Student: The target is a MarR family transcriptional regulator from Bartonella.

Target sequence: MKNANQSVLFIDLLFKVSRKLRNLLDARIREHGLTLARALTLSALKDQDDFFQKNLAEELGIEHATLVRLIDALEEQGLVVRNVAEDDRRAKRVTLTPEGRETVEEIEAYASELSRDVMSGIKETGIVGAMGVLQHIADAVEKEGHA

Starting nanobody, numbered sequentially: QVQLQESGGGLVQAGGSLRLSCAASERLSSFIAMGWFRQGPGKEREFAAAIRWSSGSTYYADSVKGRFTISRDNDKNTVYLQMNSLKPDDTAVYYCAASTLFGGYKNFKPEEVSYWGQGTQVTVSS

Predicted structure:
């Protein structure tokens, strides 16, 4: 497999596919009245019911100032609320409203159907194999960051 | 190209019942919610009922709560409106509506509707 050119070509393809998938998702999500950034923010909040804002920005891989603007927009839409933490008045938690939870459910149902369409015709063994490769790369990247 | 086809309208005496149906011409994974609006004589089109496709949550205008029931059949891409205890004030053209917007019926605004049906007349005689 396996000269250095294959590894370079794979990484290049991974970047190109990631960009194309993000662009497709953003375009489709915008047709439904949200941006991809807002949708991803809402999905992250579903997985952990309340989040300190600094931890949420880290989870999403974005600047704190960018997250503040996203949360402002979502709060104006009635999808999230900010609360001051009981044990630290300087720390703010972000939680989904009931309407926000309904909206995340709709987003996730839509995303699941879109993912199924994009992945149509790919054998499950191929998907599992690819997941293994991606996880190996993720682990190696993490190790390089600590060396 | 999506078409919404209403049926079941007609003339009924006060206190009677009607069941409206609305079928979408094709299965649409992008439908987020479906429902009904109505427009009475000399009035603006107003929200009556909606159902969110993913959760099955239902919403009703105060004027119809307890009397109307919305339901869905996902396999047939169809929503139904069971209208009981009808009053002359329920006389209106009833429009099937579908939204592709996340949270699309939460504010019950006609401008957020993506597809409208042609309407079916319901007339309730006193």
């Amino acid at each position: 497999m396996k000269n250095a050119n294959q590894s370079v070509l794979f990484i290049d393809l991974l970047f190109k596919v990631s960009r194309k998938l993000r662009n497709l998702l953003d375009a489709r999500i915008r047709e439904h009245g949200l941006t991809l950034a807002r949708a991803l923010t809402l999905s992250a909040l579903k997985d952990q019911d309340d989040f300190f804002q600094k931890n949420l920005a880290e989870e999403l891989g974005i600047e704190h100032a960018t997250l503040v603007r996203l949360i402002d927009a979502l709060e104006e839409q009635g999808l999230v609320v900010r609360n001051v933490a009981e044990d630290d008045r300087r720390a703010k938690r972000v939680t989904l409203t009931p309407e926000g939870r309904e909206t995340v459910e709709e987003i996730e149902a839509y995303a699941s159907e879109l993912s199924r369409d994009v992945m149509s015709g790919i054998k499950e063994t191929g998907i599992v194999g690819a997941m293994g490769v991606l996880q190996h790369i993720a682990d190696a990247v993490e190790k390089e960051g600590h060396a | 190209q999506v078409q919404l086809q209403e049926s079941g309208g007609g003339l009924v005496q006060a206190g009677g019942s009607l069941r409206l149906s609305c079928a979408a011409s094709e299965r649409l994974s992008s439908f987020i919610a479906m429902g009904w609006f109505r427009q009475g004589p000399g009035k603006e089109r107003e929200f009556a009922a909606a159902i969110r496709w993913s959760s099955g949550s239902t919403y009703y205008a105060d004027s119809v709560k307890g009397r109307f029931t919305i339901s869905r059949d996902n396999d047939k891409n169809t929503v139904y409106l069971q209208m009981n205890s009808l009053k002359p004030d329920d006389t209106a053209v009833y429009y099937c509506a579908a939204s592709t917007l996340f949270g699309g019926y939460k504010n019950f605004k006609p401008e957020e509707v993506s597809y409208w049906g042609q309407g079916t007349q319901v007339t309730v005689s006193s």

Every structure and outcome here comes from computation, and no binding has been measured. What does the first step, S54F, do?

Tutor: It is predicted to impair binding. The binder's S54, in CDR2, only grazes target E105, E106 and A109, and with phenylalanine there the nanobody has no reliable placement. A large, greasy ring may be a poor match for this acidic stretch of helix. We keep the starting sequence as the working design.

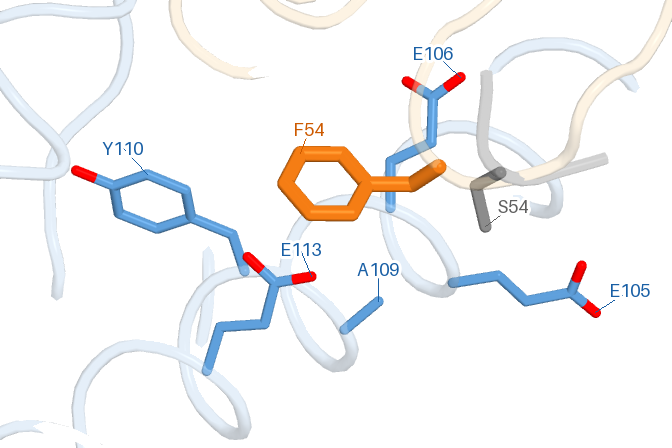
S54F near target E105, E106, A109, Y110 and E113, with the old side chain in gray, the new one in orange and target residues in blue. Throughout, dashed lines are the polar contacts of just the one model drawn; the discussion ignores those that don't recur across predictions.

Student: What about K106Y in the binder's CDR3?

Tutor: That is a predicted loss, so the lysine stays. K106 has no consistent contact with the target, yet the tyrosine variant cannot be placed with confidence. The contacts don't explain why.

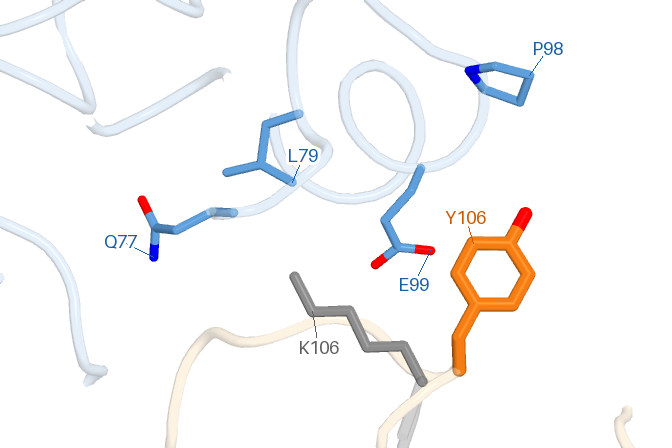
K106Y laid onto the earlier design's pose, beside target Q77, L79, P98 and E99.

Student: And G103L, in the same loop?

Tutor: It is expected to hurt, and we leave it behind. The binder's G103 just brushes target E99 and E106, and leucine makes the binding pose uncertain. Glycine allows tight turns and close approaches, which a branched side chain might hinder.

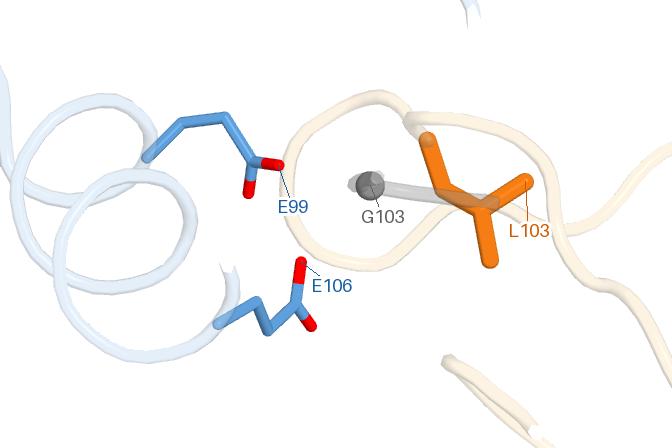
G103L laid onto the earlier design's pose, with target E99 and E106.

Student: How does S29D/F102S fare?

Tutor: Predicted binding is reduced, and neither mutation is kept. The binder's S29, in CDR1, rests against target E113. Its F102, in CDR3, nestles among target I29, H32, L34, E106, I107 and Y110, with a backbone-to-backbone hydrogen bond to H32. The variant has no dependable pose. Aspartate could repel E113, and serine gives up the ring that fills a largely hydrophobic patch, but this step cannot separate those effects.

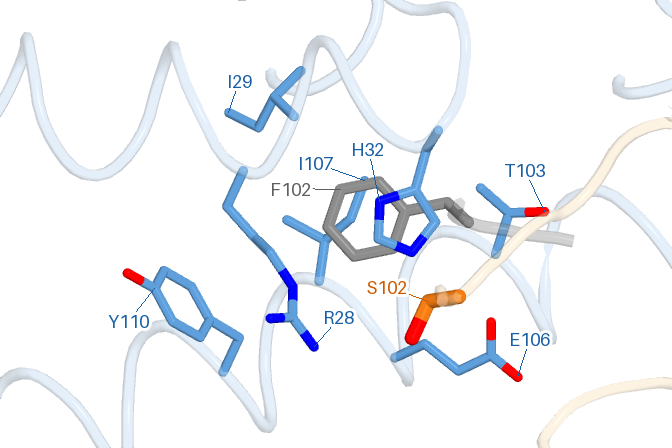
F102S among target R28, I29, H32, T103, E106, I107 and Y110.

Student: What happens with F108W in CDR3?

Tutor: It is predicted to improve binding, and it enters the working design. Neither ring is in lasting contact with the target, so the changes appear elsewhere. The binder's R52 and the backbone of its G103 gain hydrogen bonds to target T103, and its Y59 settles against target E99, while its I32 eases away from target E106. The larger ring may support a different seating of the loop.

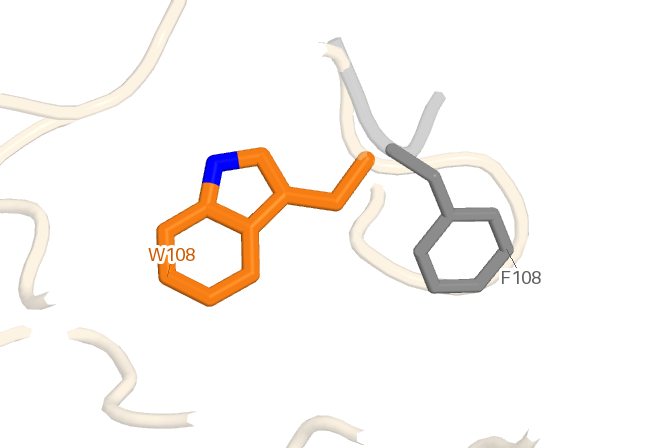
F108W with the old binder laid onto the new pose, and no target residue close enough to be drawn.

Student: Next is F102Y/G103K.

Tutor: Predicted binding is essentially unchanged, so the working design stays as it is. Tyrosine keeps the backbone bond to target H32 and still lies against H32, L34 and I107, but trades E106 and Y110 for T103. Lysine loses glycine's backbone bond to target T103 and only skims Q77, L79, E99 and T103. Meanwhile, the binder's G104 gains a backbone bond to target Q77, and its S54 meets target E106. The gains and losses may cancel. Position 103 can evidently carry a side chain, at least in this combination.

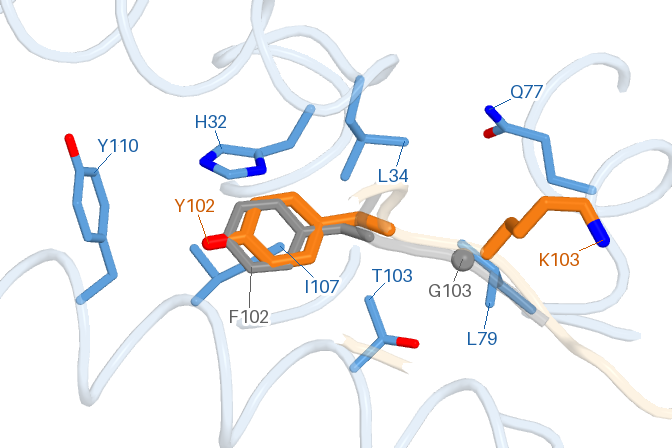
F102Y/G103K with target H32, L34, Q77, L79, T103, I107 and Y110.

Student: What is the outcome for I32H/G104F?

Tutor: A large predicted loss, and both are dropped. The binder's I32, in CDR1, is by now only lightly touching target E106, while its G104, in CDR3, grazes target Q77, L79, E99 and T103. After the mutations, no convincing pose emerges. Phenylalanine may be too big for the space around G104, though the histidine could also be responsible.

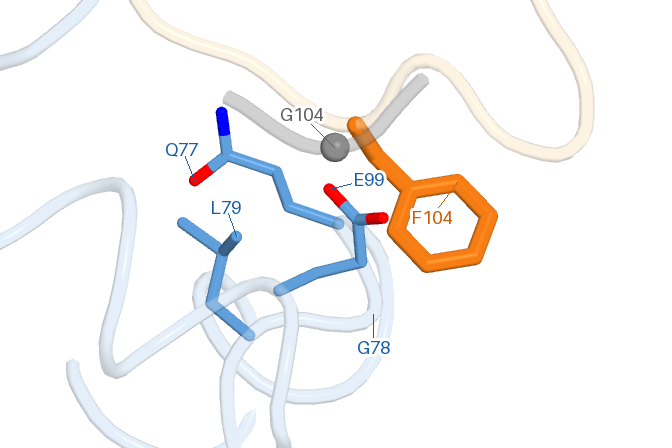
G104F beside target Q77, G78, L79 and E99.

Student: And S99T, near the start of CDR3?

Tutor: That mutation is expected to hurt, so we retain serine. Neither residue holds a contact with the target, and the one addition is the binder's S54 leaning on target E106. Those contacts don't account for the result.

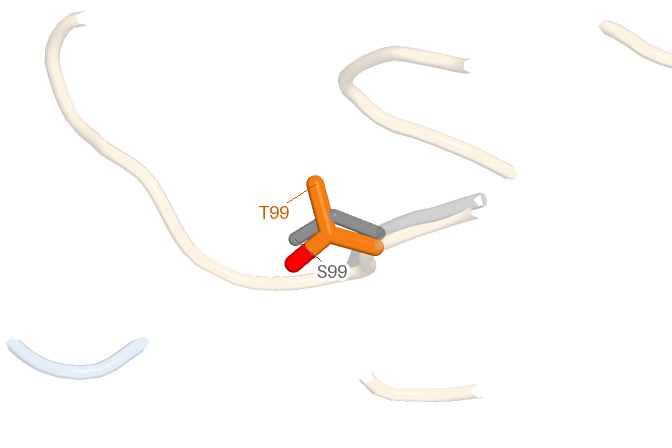
S99T, with no target residue near enough to be drawn.

Student: What does K106E do?

Tutor: It gives a predicted gain and is carried forward. In the working design, the backbone of binder K106 hydrogen-bonds to target E99, and glutamate preserves that bond. However, it also puts a negative charge close to E99, and the binder's R52 loses its bond to target T103. The contacts offer no clear reason for the gain, though they suggest that a positive charge is unnecessary here.

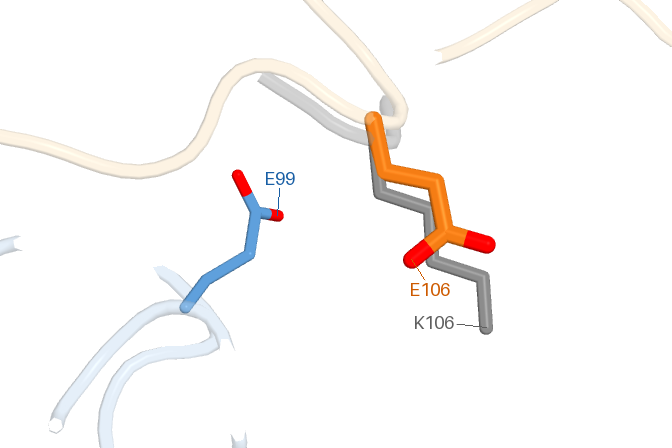
K106E next to target E99.

Student: How about T100I, also in CDR3?

Tutor: It is predicted to impair binding severely, and threonine stays. The binder's T100 hydrogen-bonds to target H32 through its backbone, and the isoleucine variant has no trustworthy placement. Isoleucine has the same backbone atoms, so perhaps its extra bulk or missing hydroxyl disturbs the loop shape that presents them.

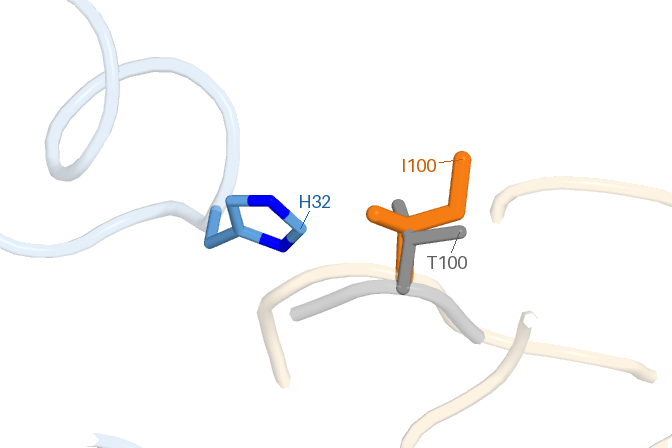
T100I laid onto the earlier design's pose, beside target H32.

Student: And F102P?

Tutor: Predicted binding falls sharply, so we reject it. The binder's F102 lies against target H32, L34, E106, I107 and Y110 and shares a backbone bond with H32. With proline, the pose becomes unreliable. Proline removes the aromatic ring, restricts the backbone and has no amide hydrogen to donate, any of which could undermine this anchor.

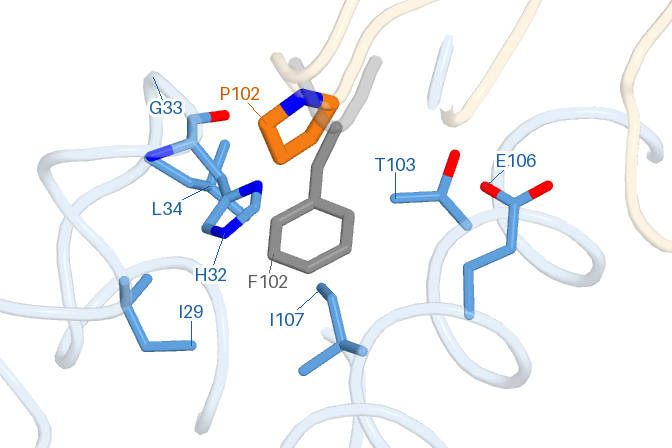
F102P laid onto the earlier design's pose, among target I29, H32, G33, L34, T103, E106 and I107.

Student: What comes of G104A/E106H in the binder?

Tutor: The pair is expected to help, and both join the working design. Where G104 only brushed target Q77, L79 and E99, alanine sits against E99. Histidine keeps the backbone bond to E99, adds a side-chain hydrogen bond to it and removes the nearby like charge. A small methyl group and a hydrogen-bonding partner both plausibly suit this glutamate, but neither mutation can be credited alone.

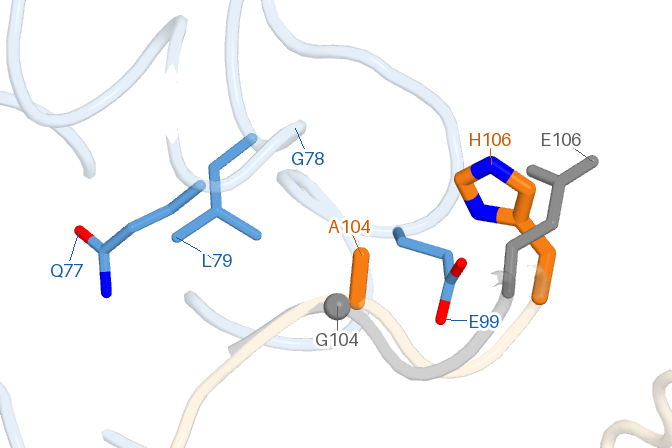
G104A/E106H with target Q77, G78, L79 and E99.

Student: Then Y59V/L101I?

Tutor: That is expected to hurt badly, and neither is adopted. The binder's Y59, beside the CDR2 tip, rests on target E99, and its L101, in CDR3, rests on target H32. The variant cannot be positioned reliably. Valine may be too short to reach E99, and isoleucine, branching nearer the backbone than leucine, may fit H32 less well. Either or both could matter.

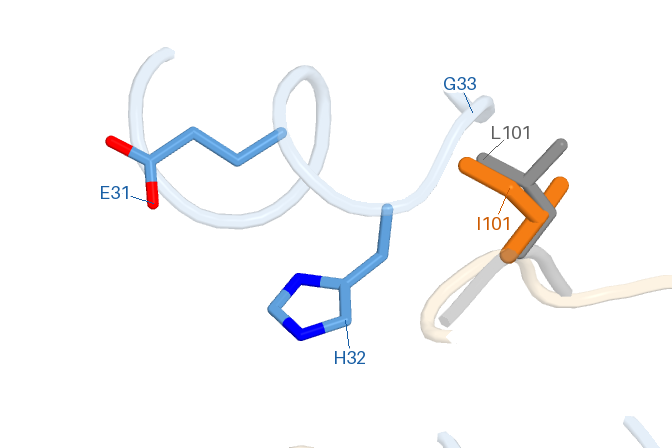
L101I beside target E31, H32 and G33.

Student: What does S54E do in CDR2?

Tutor: It brings a large predicted loss, so serine remains. S54 makes glancing contact with target E106, whereas glutamate finds no stable partner. The binder's S55 also loses its hydrogen bond to target E102, although its H106 gains contact with target E99. Repulsion from the acidic helix is plausible. Since phenylalanine also fared poorly here, size may matter as well as charge.

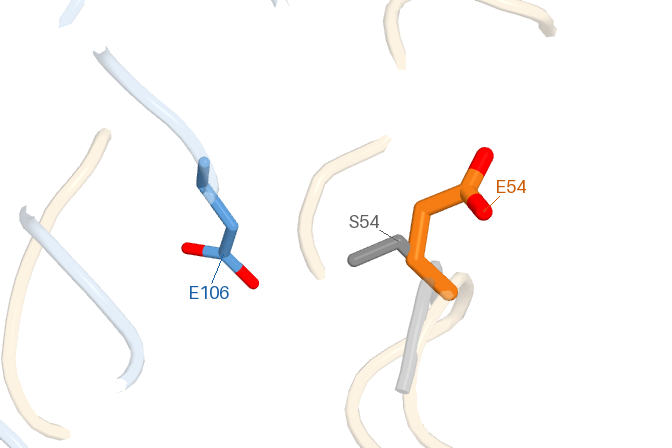
S54E near target E106.

Student: And R52N/Y105H?

Tutor: Predicted binding is greatly reduced, and the working design stands. The binder's R52, in CDR2, forms salt bridges with target E99 and E106, lies along E102 and hydrogen-bonds to T103. Its Y105, in CDR3, bonds to target E99 through the backbone. No credible pose remains after the mutations. Asparagine lacks arginine's charge and reach, which is a likely cause, but Y105H may contribute too.

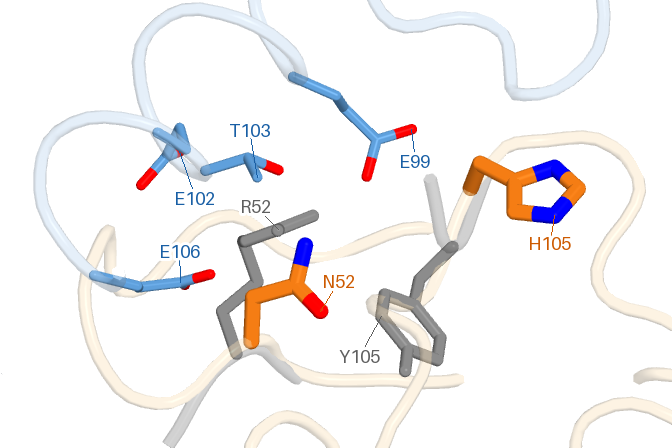
R52N/Y105H laid onto the earlier design's pose, with target E99, E102, T103 and E106.

Student: Which design is best overall?

Tutor: The one carrying G104A/K106H/F108W relative to the start. It represents a large predicted gain, with moderate confidence in the modelled interface.

Final sequence: QVQLQESGGGLVQAGGSLRLSCAASERLSSFIAMGWFRQGPGKEREFAAAIRWSSGSTYYADSVKGRFTISRDNDKNTVYLQMNSLKPDDTAVYYCAASTLFGAYHNWKPEEVSYWGQGTQVTVSS

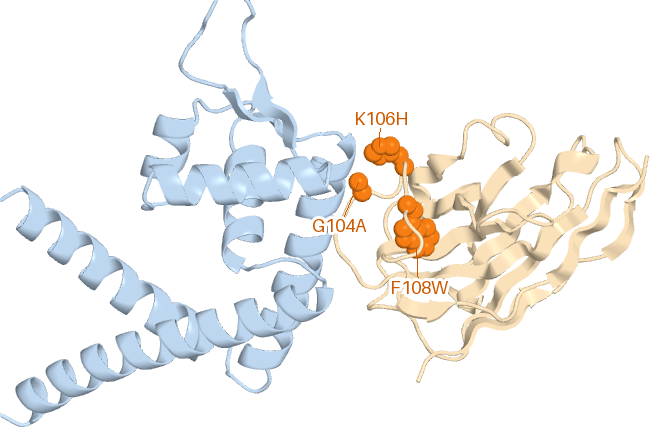
The whole final complex, with the target in pale blue, the binder in pale orange and side chains that differ from the start as orange spheres.

Student: What does this target want from a binder?

Tutor: The predictions favor covering a hydrophobic patch and the acidic helix face beside it. For the patch around target H32, L34, I107 and Y110, they favor an aromatic residue at binder position 102, with T100 and L101 alongside and the backbone bonds to H32 intact.

For target E99, E102 and E106, they favor a long, positive side chain at binder position 52 and small hydrogen-bonding residues, S55 and S57, facing E102. Target E99 is further held by the binder's Y59, a small A104, the backbone of Y105 and a hydrogen-bonding H106. Tryptophan is preferred at binder position 108, apparently for indirect support.

The predictions argue against bulky or acidic residues at binder position 54, isoleucine at 100, proline at 102 and threonine at 99, and, on the starting design, leucine at 103 and tyrosine at 106. On the weaker evidence of paired mutations, they also discourage a large ring at 104 and shorter side chains at 52, 59 or 102.